# Shaping a helical minibinder against RuvC

The target is the bacterial Holliday junction resolvase RuvC: MKTKFQEDFILALYPFSRGFAFVLFKGPNSPFDWGIKEIKEKHKNAKILETIKELIDRYSPEVIVIEDALDHASRRSFRIKKLYRMLTHLAATEYIDLFRFSNSAVKEYFASVGATTKYEIALAIGRQIPAFGHRLPRIRKPWMSADPRQSLFDAAALGLVYYGSIGIPSPYNPVSS

The starting design is a 70-residue minibinder: MDEIEYLRQQIRENLVYIEELEEELRNGEGESPAEIRRKIEETEAEIRGLRRELEEAKKAKRAAEAAAAQ

Predicted starting complex, target first:
Amino acid sequence: MKTKFQEDFILALYPFSRGFAFVLFKGPNSPFDWGIKEIKEKHKNAKILETIKELIDRYSPEVIVIEDALDHASRRSFRIKKLYRMLTHLAATEYIDLFRFSNSAVKEYFASVGATTKYEIALAIGRQIPAFGHRLPRIRKPWMSADPRQSLFDAAALGLVYYGSIGIPSPYNPVSS
Amino acid sequence: MDEIEYLRQQIRENLVYIEELEEELRNGEGESPAEIRRKIEETEAEIRGLRRELEEAKKAKRAAEAAAAQ
């Protein structure tokens, strides 16, 4: 019999300069829906929050997972840090459990397979989740801006770390005996 | 199980069922395409009702919490 927690919908979110990425998980290696939403409007935070509310209305997730932007190593902009505060309020009013993981926590989780950079983590995820294998960001040169596809994998990584945190076995962090 | 948790579970189960039906439609497996589409439509209607109930439950809980904070 499946446990109730393995069936919960988990909404992982990763905001970036032009919008946000999301992955809705129905299980630890089972994305149900995902996307990259680019926001062209001047008031990005308000529109991003509206779009996330639409996802909440559609999927009724039990959990939302985001980056912990209060980590001292975080380089996120003031706008994005404000967005994280707005998301905290939204989750509370929607009665959704909110979990936060720092960049350090994500890196530590993937370290067992030698994946230390965001791109290396994306490669590991693309191998583990076949639906994402065709969506890998391009290898960028040092002068190039970040590929928005990277944000999809950043969101996926947060979701996988969440599953690890509740004891779900994975190849990156197997259950200790 | 509280009402919000119960309603979320029902919505989730129906959404997963729709995904399974859509996969059957893509693969040509199982029942006729018309019957599969009918089941999808019926399940979507059930989800719409469950979503309305979920919103009502959240509104009631927020109202109760606001009243208790007075």

The binder lays two helices across the target. The first runs past RuvC's Glu7 to Phe9, Lys26, Phe32 and Tyr59 to Glu62. The second meets the target's Asp57 and Arg58, then Thr93 to Tyr95. Every structure and every change in binding described here comes from prediction, not experiment.

## The first helix and its neighbors

The first variant, R8H/L15A/R51S/E65Q, comes out far behind the starting design in the prediction. It has no reliable pose, so only the old contacts offer clues. The binder's Arg8 and Arg51 hydrogen-bond to target backbone, and its Leu15 rests against RuvC's Phe9, Phe32 and Tyr59. Shortening all three plausibly removes both polar reach and hydrophobic contact.

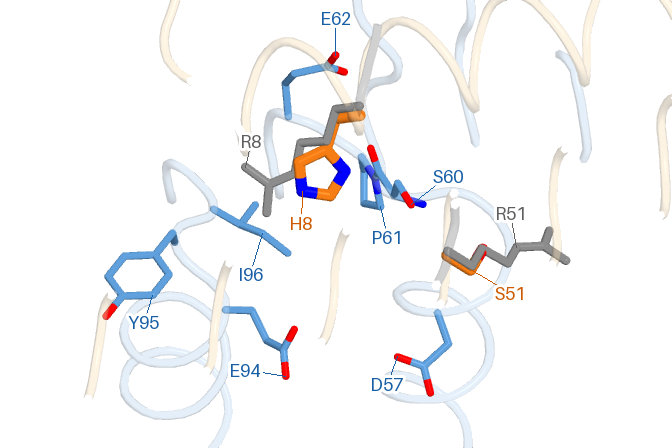
R8H and R51S laid onto the earlier pose near RuvC's Asp57, Glu62 and Tyr95, with old side chains gray, new ones orange and target residues blue. The close-ups each come from a single predicted structure, whose polar contacts are dashed; the discussion ignores those that don't recur across predictions.

R12K/E65D is predicted to strengthen binding and becomes the best design so far. Lys12 gives up arginine's salt bridges to the target's Asp8 and Glu62, but keeps the hydrogen bond to Glu7's backbone and adds one to Lys26's. The shorter Asp65 still hydrogen-bonds to RuvC's Tyr95, though it no longer packs there. Either mutation could be responsible, but those salt bridges appear dispensable.

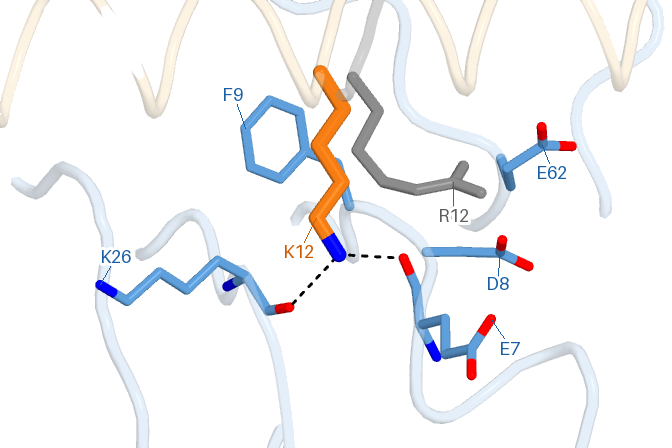
R12K beside the target's Glu7, Asp8, Phe9, Lys26 and Glu62.

With I4V/E5D/R8K/K58A, computed binding drops sharply and no dependable pose emerges. The binder's Ile4 and Lys58 had packed against RuvC's Tyr95, with Lys58 also forming a salt bridge to the target's Glu94. Trimming them may strip support from that patch, although the changes at binder positions 5 and 8 could contribute.

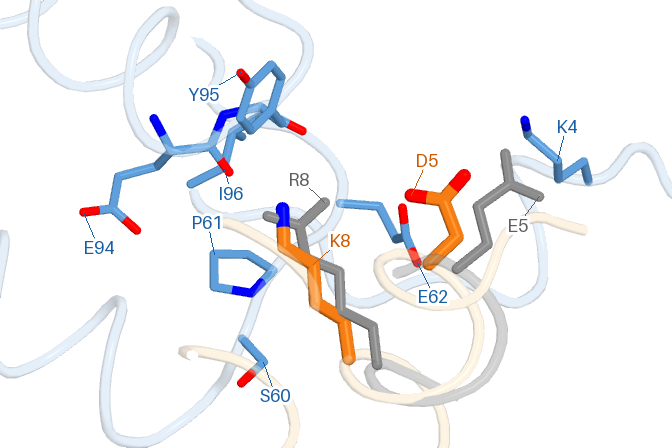
R8K and E5D laid onto the earlier pose, near the target's Lys4, Glu62 and Tyr95.

I11T/L15M is predicted to weaken binding greatly. The binder's Ile11 had packed against RuvC's Ser60, which the smaller, more polar threonine only grazes. Met15 reaches the target's Phe9 and Phe32 as well as Tyr59, so touching more residues is no guarantee of a better design. Lost packing at position 11 or methionine's flexibility might explain the result.

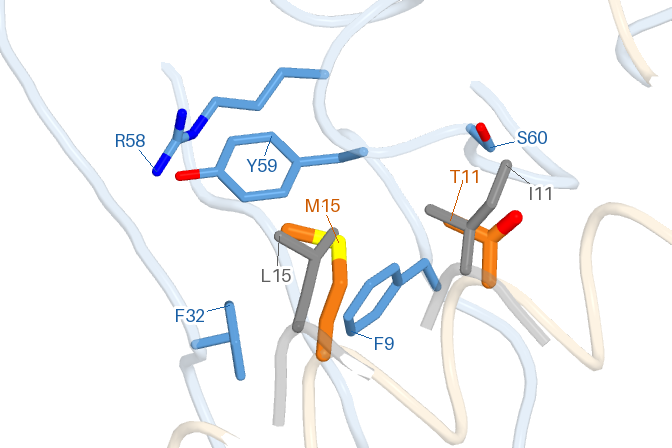
L15M and I11T with the target's Phe9, Phe32, Tyr59 and Ser60.

E5Q/R8K/I36L comes out ahead in the prediction and is carried forward. Lys8 loses arginine's salt bridge to RuvC's Glu62 but still packs there and on Ser60, and its backbone partners shift from the target's Glu94 and Tyr95 to Pro61 and Tyr95. Gln5 removes a negative charge at the fringe of that same Glu62, while Leu36 has no lasting target contact. The source of the gain is unclear, but R8K alone seems unlikely to explain its earlier failure.

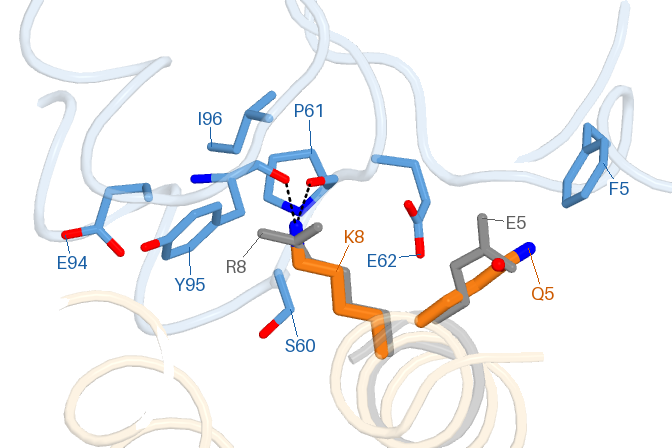
R8K and E5Q near the target's Ser60, Pro61, Glu62 and Tyr95.

## The periphery

E24Q/I47L leaves computed binding about where it was, and the best design so far stays. Neither position makes steady contact with RuvC before or after, which fits the neutral result. Elsewhere, the binder's Ile11 regains the contact with the target's Ser60 that slipped in the previous variant.

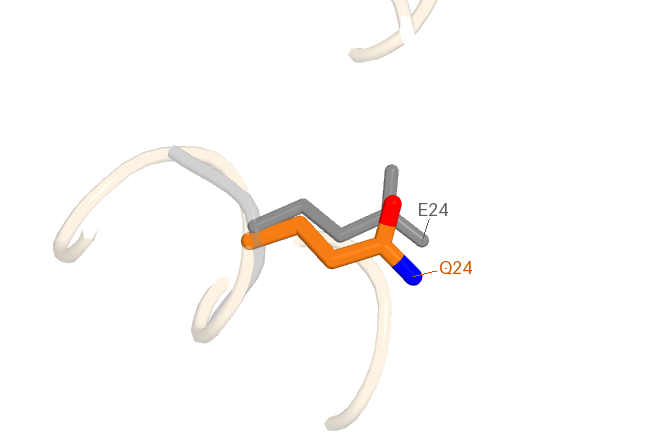
E24Q, with no target residue close enough to draw.

Computed binding goes down with R26A/D65E. Glu65 keeps the hydrogen bond to RuvC's Tyr95 and restores packing against it, while binder position 26 stays clear of the target. These contacts don't explain the decline. Aspartate may simply fit better at 65, or Arg26 may matter indirectly through the binder's fold or charge.

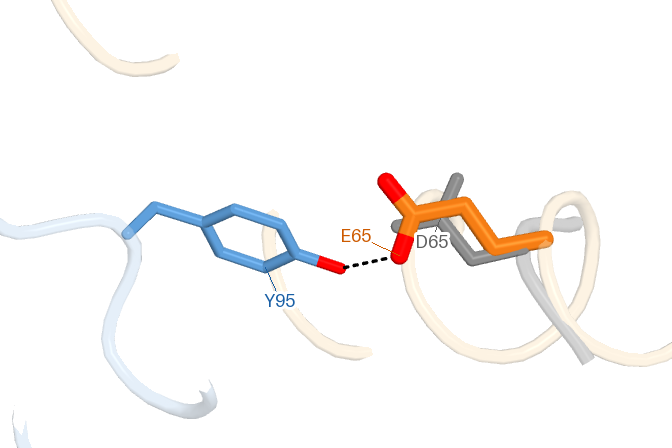
D65E next to the target's Tyr95.

## The middle of the interface

M1Y/K8Y/L15Y/R51H falls far behind in the prediction, with no trustworthy pose. Binder position 1 had no steady contact, but Lys8 and Arg51 reached target backbone, and Leu15 sat against RuvC's Phe32 and Tyr59. Rigid rings may be unable to thread into the places these aliphatic chains occupied.

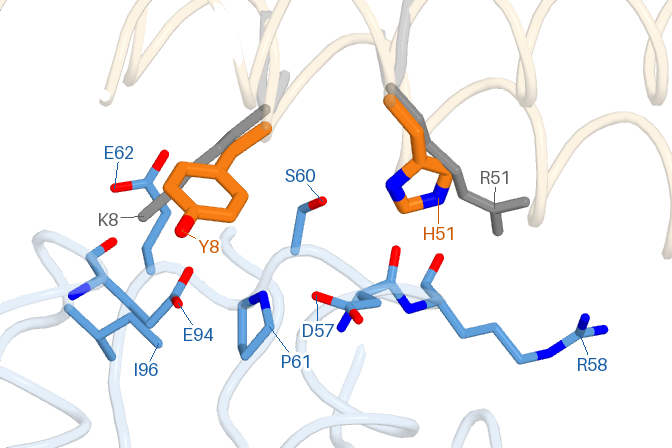
K8Y and R51H laid onto the earlier pose, near the target's Asp57, Arg58, Ser60 and Glu62.

For L15V/R51I/R62Q, the prediction is much weaker binding, again without a credible pose. Valine shortens the hydrophobic contact at binder position 15, and isoleucine cannot donate Arg51's hydrogen bonds to the backbone of RuvC's Asp57 and Arg58. Gln62 lacks the charge that paired with the target's Glu94. Both valine and isoleucine also branch close to the backbone, which suits a helix less well.

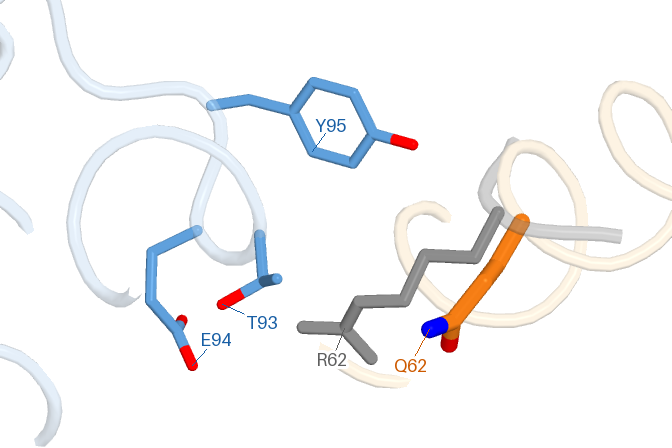
R62Q laid onto the earlier pose beside the target's Thr93, Glu94 and Tyr95.

R51M/L54S/E55I sends computed binding steeply down. The binder adopts a different pose, with Met51 against RuvC's Leu98 to Arg100, Ser54 against Phe99, and Ile55 against Phe99, Phe101 and Ser165. The original Arg51 and Glu55 each sat near like charges on the target, yet removing them brings no benefit. Perhaps losing Arg51's backbone bonds frees the more hydrophobic helix to settle elsewhere.

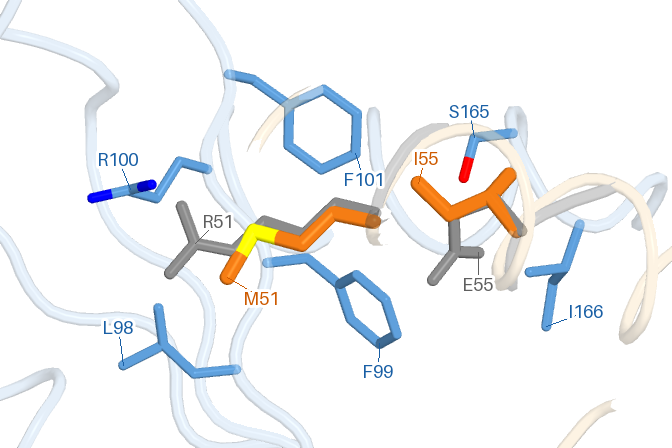
R51M and E55I, with the old binder laid onto the new pose, near the target's Leu98 to Phe101 and Ser165.

## The two ends of the site

E19D/R62K comes out behind in the prediction. Asp19 packs on RuvC's Phe32 just as glutamate did. Lys62 keeps the contacts with the target's Thr93 and Tyr95 but loses the salt bridge to Glu94, making it the likelier culprit. Arginine's broad guanidinium group may bridge partners that a single amine cannot.

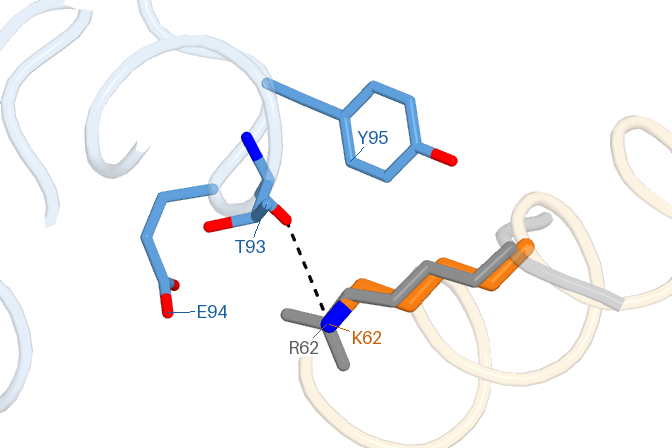
R62K with the target's Thr93, Glu94 and Tyr95.

Q5E/E19D/E53Q/K61R raises computed binding and takes over as the best design so far. Arg61 still packs on RuvC's Tyr95 and gains a backbone hydrogen bond to it, a plausible source of improvement, while the binder's Ile11 returns to the target's Ser60. Gln53 has no steady contact, and the restored Glu5 is tolerated despite the like charge of RuvC's Glu62. Asp19 stays on the target's Phe32, and its presence here adds to the suspicion against R62K.

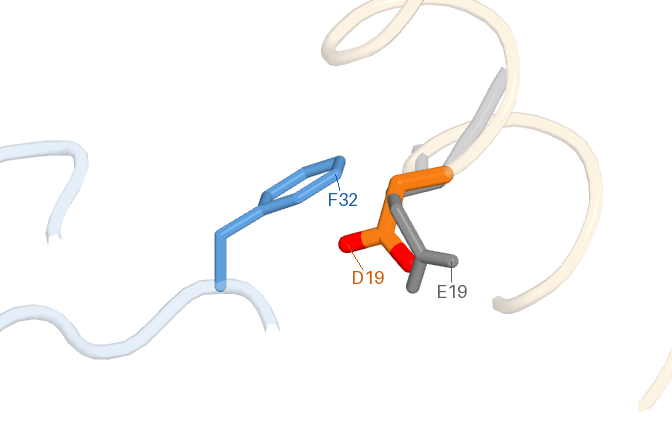
E19D against the target's Phe32.

## The aromatic patch

K12R/L15Y/R61K is predicted to weaken binding substantially. Arg12 recovers a salt bridge to RuvC's Glu62 but leaves Lys26, which pairs with the binder's Asp19. Tyr15 keeps leucine's aromatic neighbors and adds a hydrogen bond to the backbone of the target's Arg58.

Meanwhile, Lys61 loses the backbone bond to RuvC's Tyr95, and the binder's Ile11, Val16 and Arg51 lose contacts with the target's Ser60, Phe9 and Asp57, respectively. The bulky tyrosine may be nudging the helices out of place, though the other mutations are not ruled out.

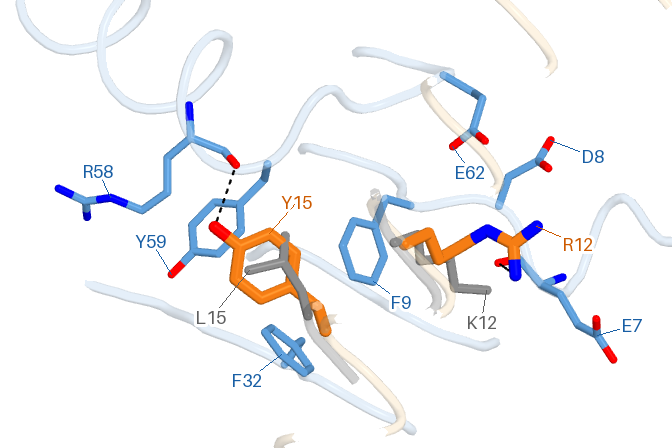
K12R and L15Y among the target's Glu7 to Phe9, Phe32, Arg58, Tyr59 and Glu62.

Computed binding also falls a long way with E5D/L15V/V16K, which yields no reliable pose. The binder's Leu15 and Val16 had both packed on RuvC's Phe9. Shrinking one and charging the other probably spoils that hydrophobic contact, while Asp5 retains a negative charge near the target's Glu62.

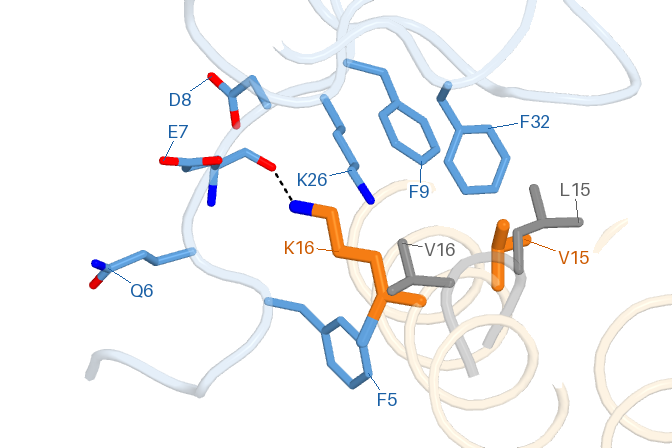
L15V and V16K near the target's Phe9, Lys26 and Phe32.

## Around RuvC's Glu94 and Tyr95

R51E/K58R/R61E/R62M lands far behind in the prediction and cannot be placed with confidence. Glu51 puts an acid where arginine donated hydrogen bonds near RuvC's Asp57. Although binder position 58 stays positive, Glu61 reverses a charge and Met62 gives up the salt bridge to the target's Glu94. Such a loss of positive charge likely suits this acidic surface poorly.

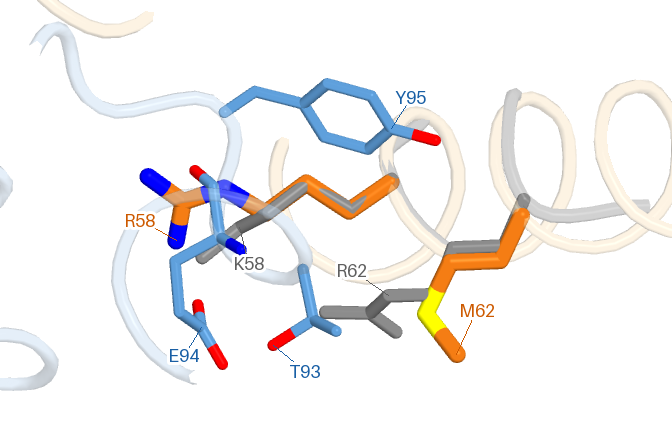
R62M and K58R laid onto the earlier pose beside the target's Thr93, Glu94 and Tyr95.

I11Y/K58R/R61S is predicted to bind much more weakly, and its pose is uncertain. Tyrosine may crowd the spot where Ile11 met RuvC's Ser60, and serine is probably too short to cover the target's Tyr95 as Arg61 did. Arg58 preserves the binder's charge near the target's Glu94, but its own effect is never isolated.

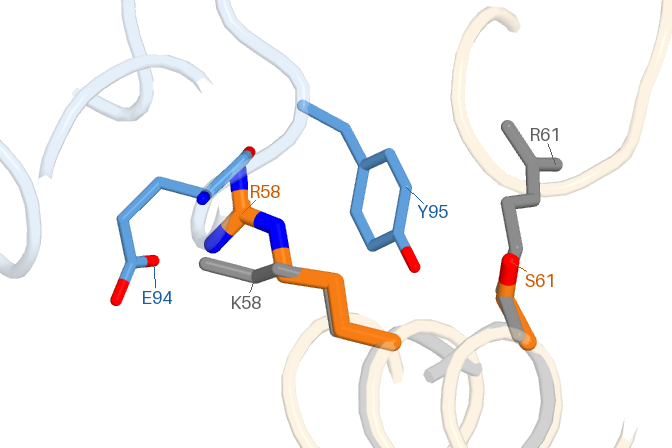
K58R and R61S laid onto the earlier pose next to the target's Glu94 and Tyr95.

## What RuvC wants from a binder

The best design overall comes from the Q5E/E19D/E53Q/K61R variant: MDEIEYLKQQIKENLVYIDELEEELRNGEGESPAELRRKIEETEAEIRGLRRQLEEAKKARRAADAAAAQ

It differs from the start by R8K/R12K/E19D/I36L/E53Q/K61R/E65D, has a confidently modelled interface, and comes out far ahead in the prediction.

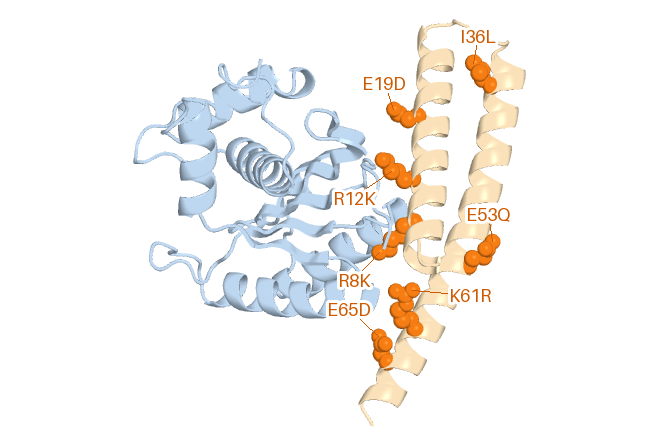
The final complex, with RuvC pale blue, the binder pale orange and side chains that differ from the start as orange spheres.

Because mutations came in groups, the preference at any one position is an inference. On the first helix, the predictions favor compact hydrophobic side chains: Leu15 against RuvC's Phe9, Phe32 and Tyr59, supported by the binder's Ile11 and Val16. Every variant replacing Leu15 fares far worse in the prediction, whether the substitute is smaller, more flexible or aromatic. Lysines at binder positions 8 and 12 work well, reaching target backbone without needing salt bridges.

On the second helix, the predictions favor long, positively charged side chains. The binder's Arg51 bonds to the backbone of RuvC's Asp57 and Arg58. The binder's Lys58 and Arg62 pair with the target's Glu94, and they join Ile4, Arg61 and Asp65 around RuvC's Tyr95.

The predictions discourage rings at binder positions 8, 11 and 15, any replacement of Arg51 tried here, and shortening or neutralizing the basic residues around the target's Glu94 and Tyr95. They favor conservative changes that keep the hydrophobic fit and backbone hydrogen bonds intact.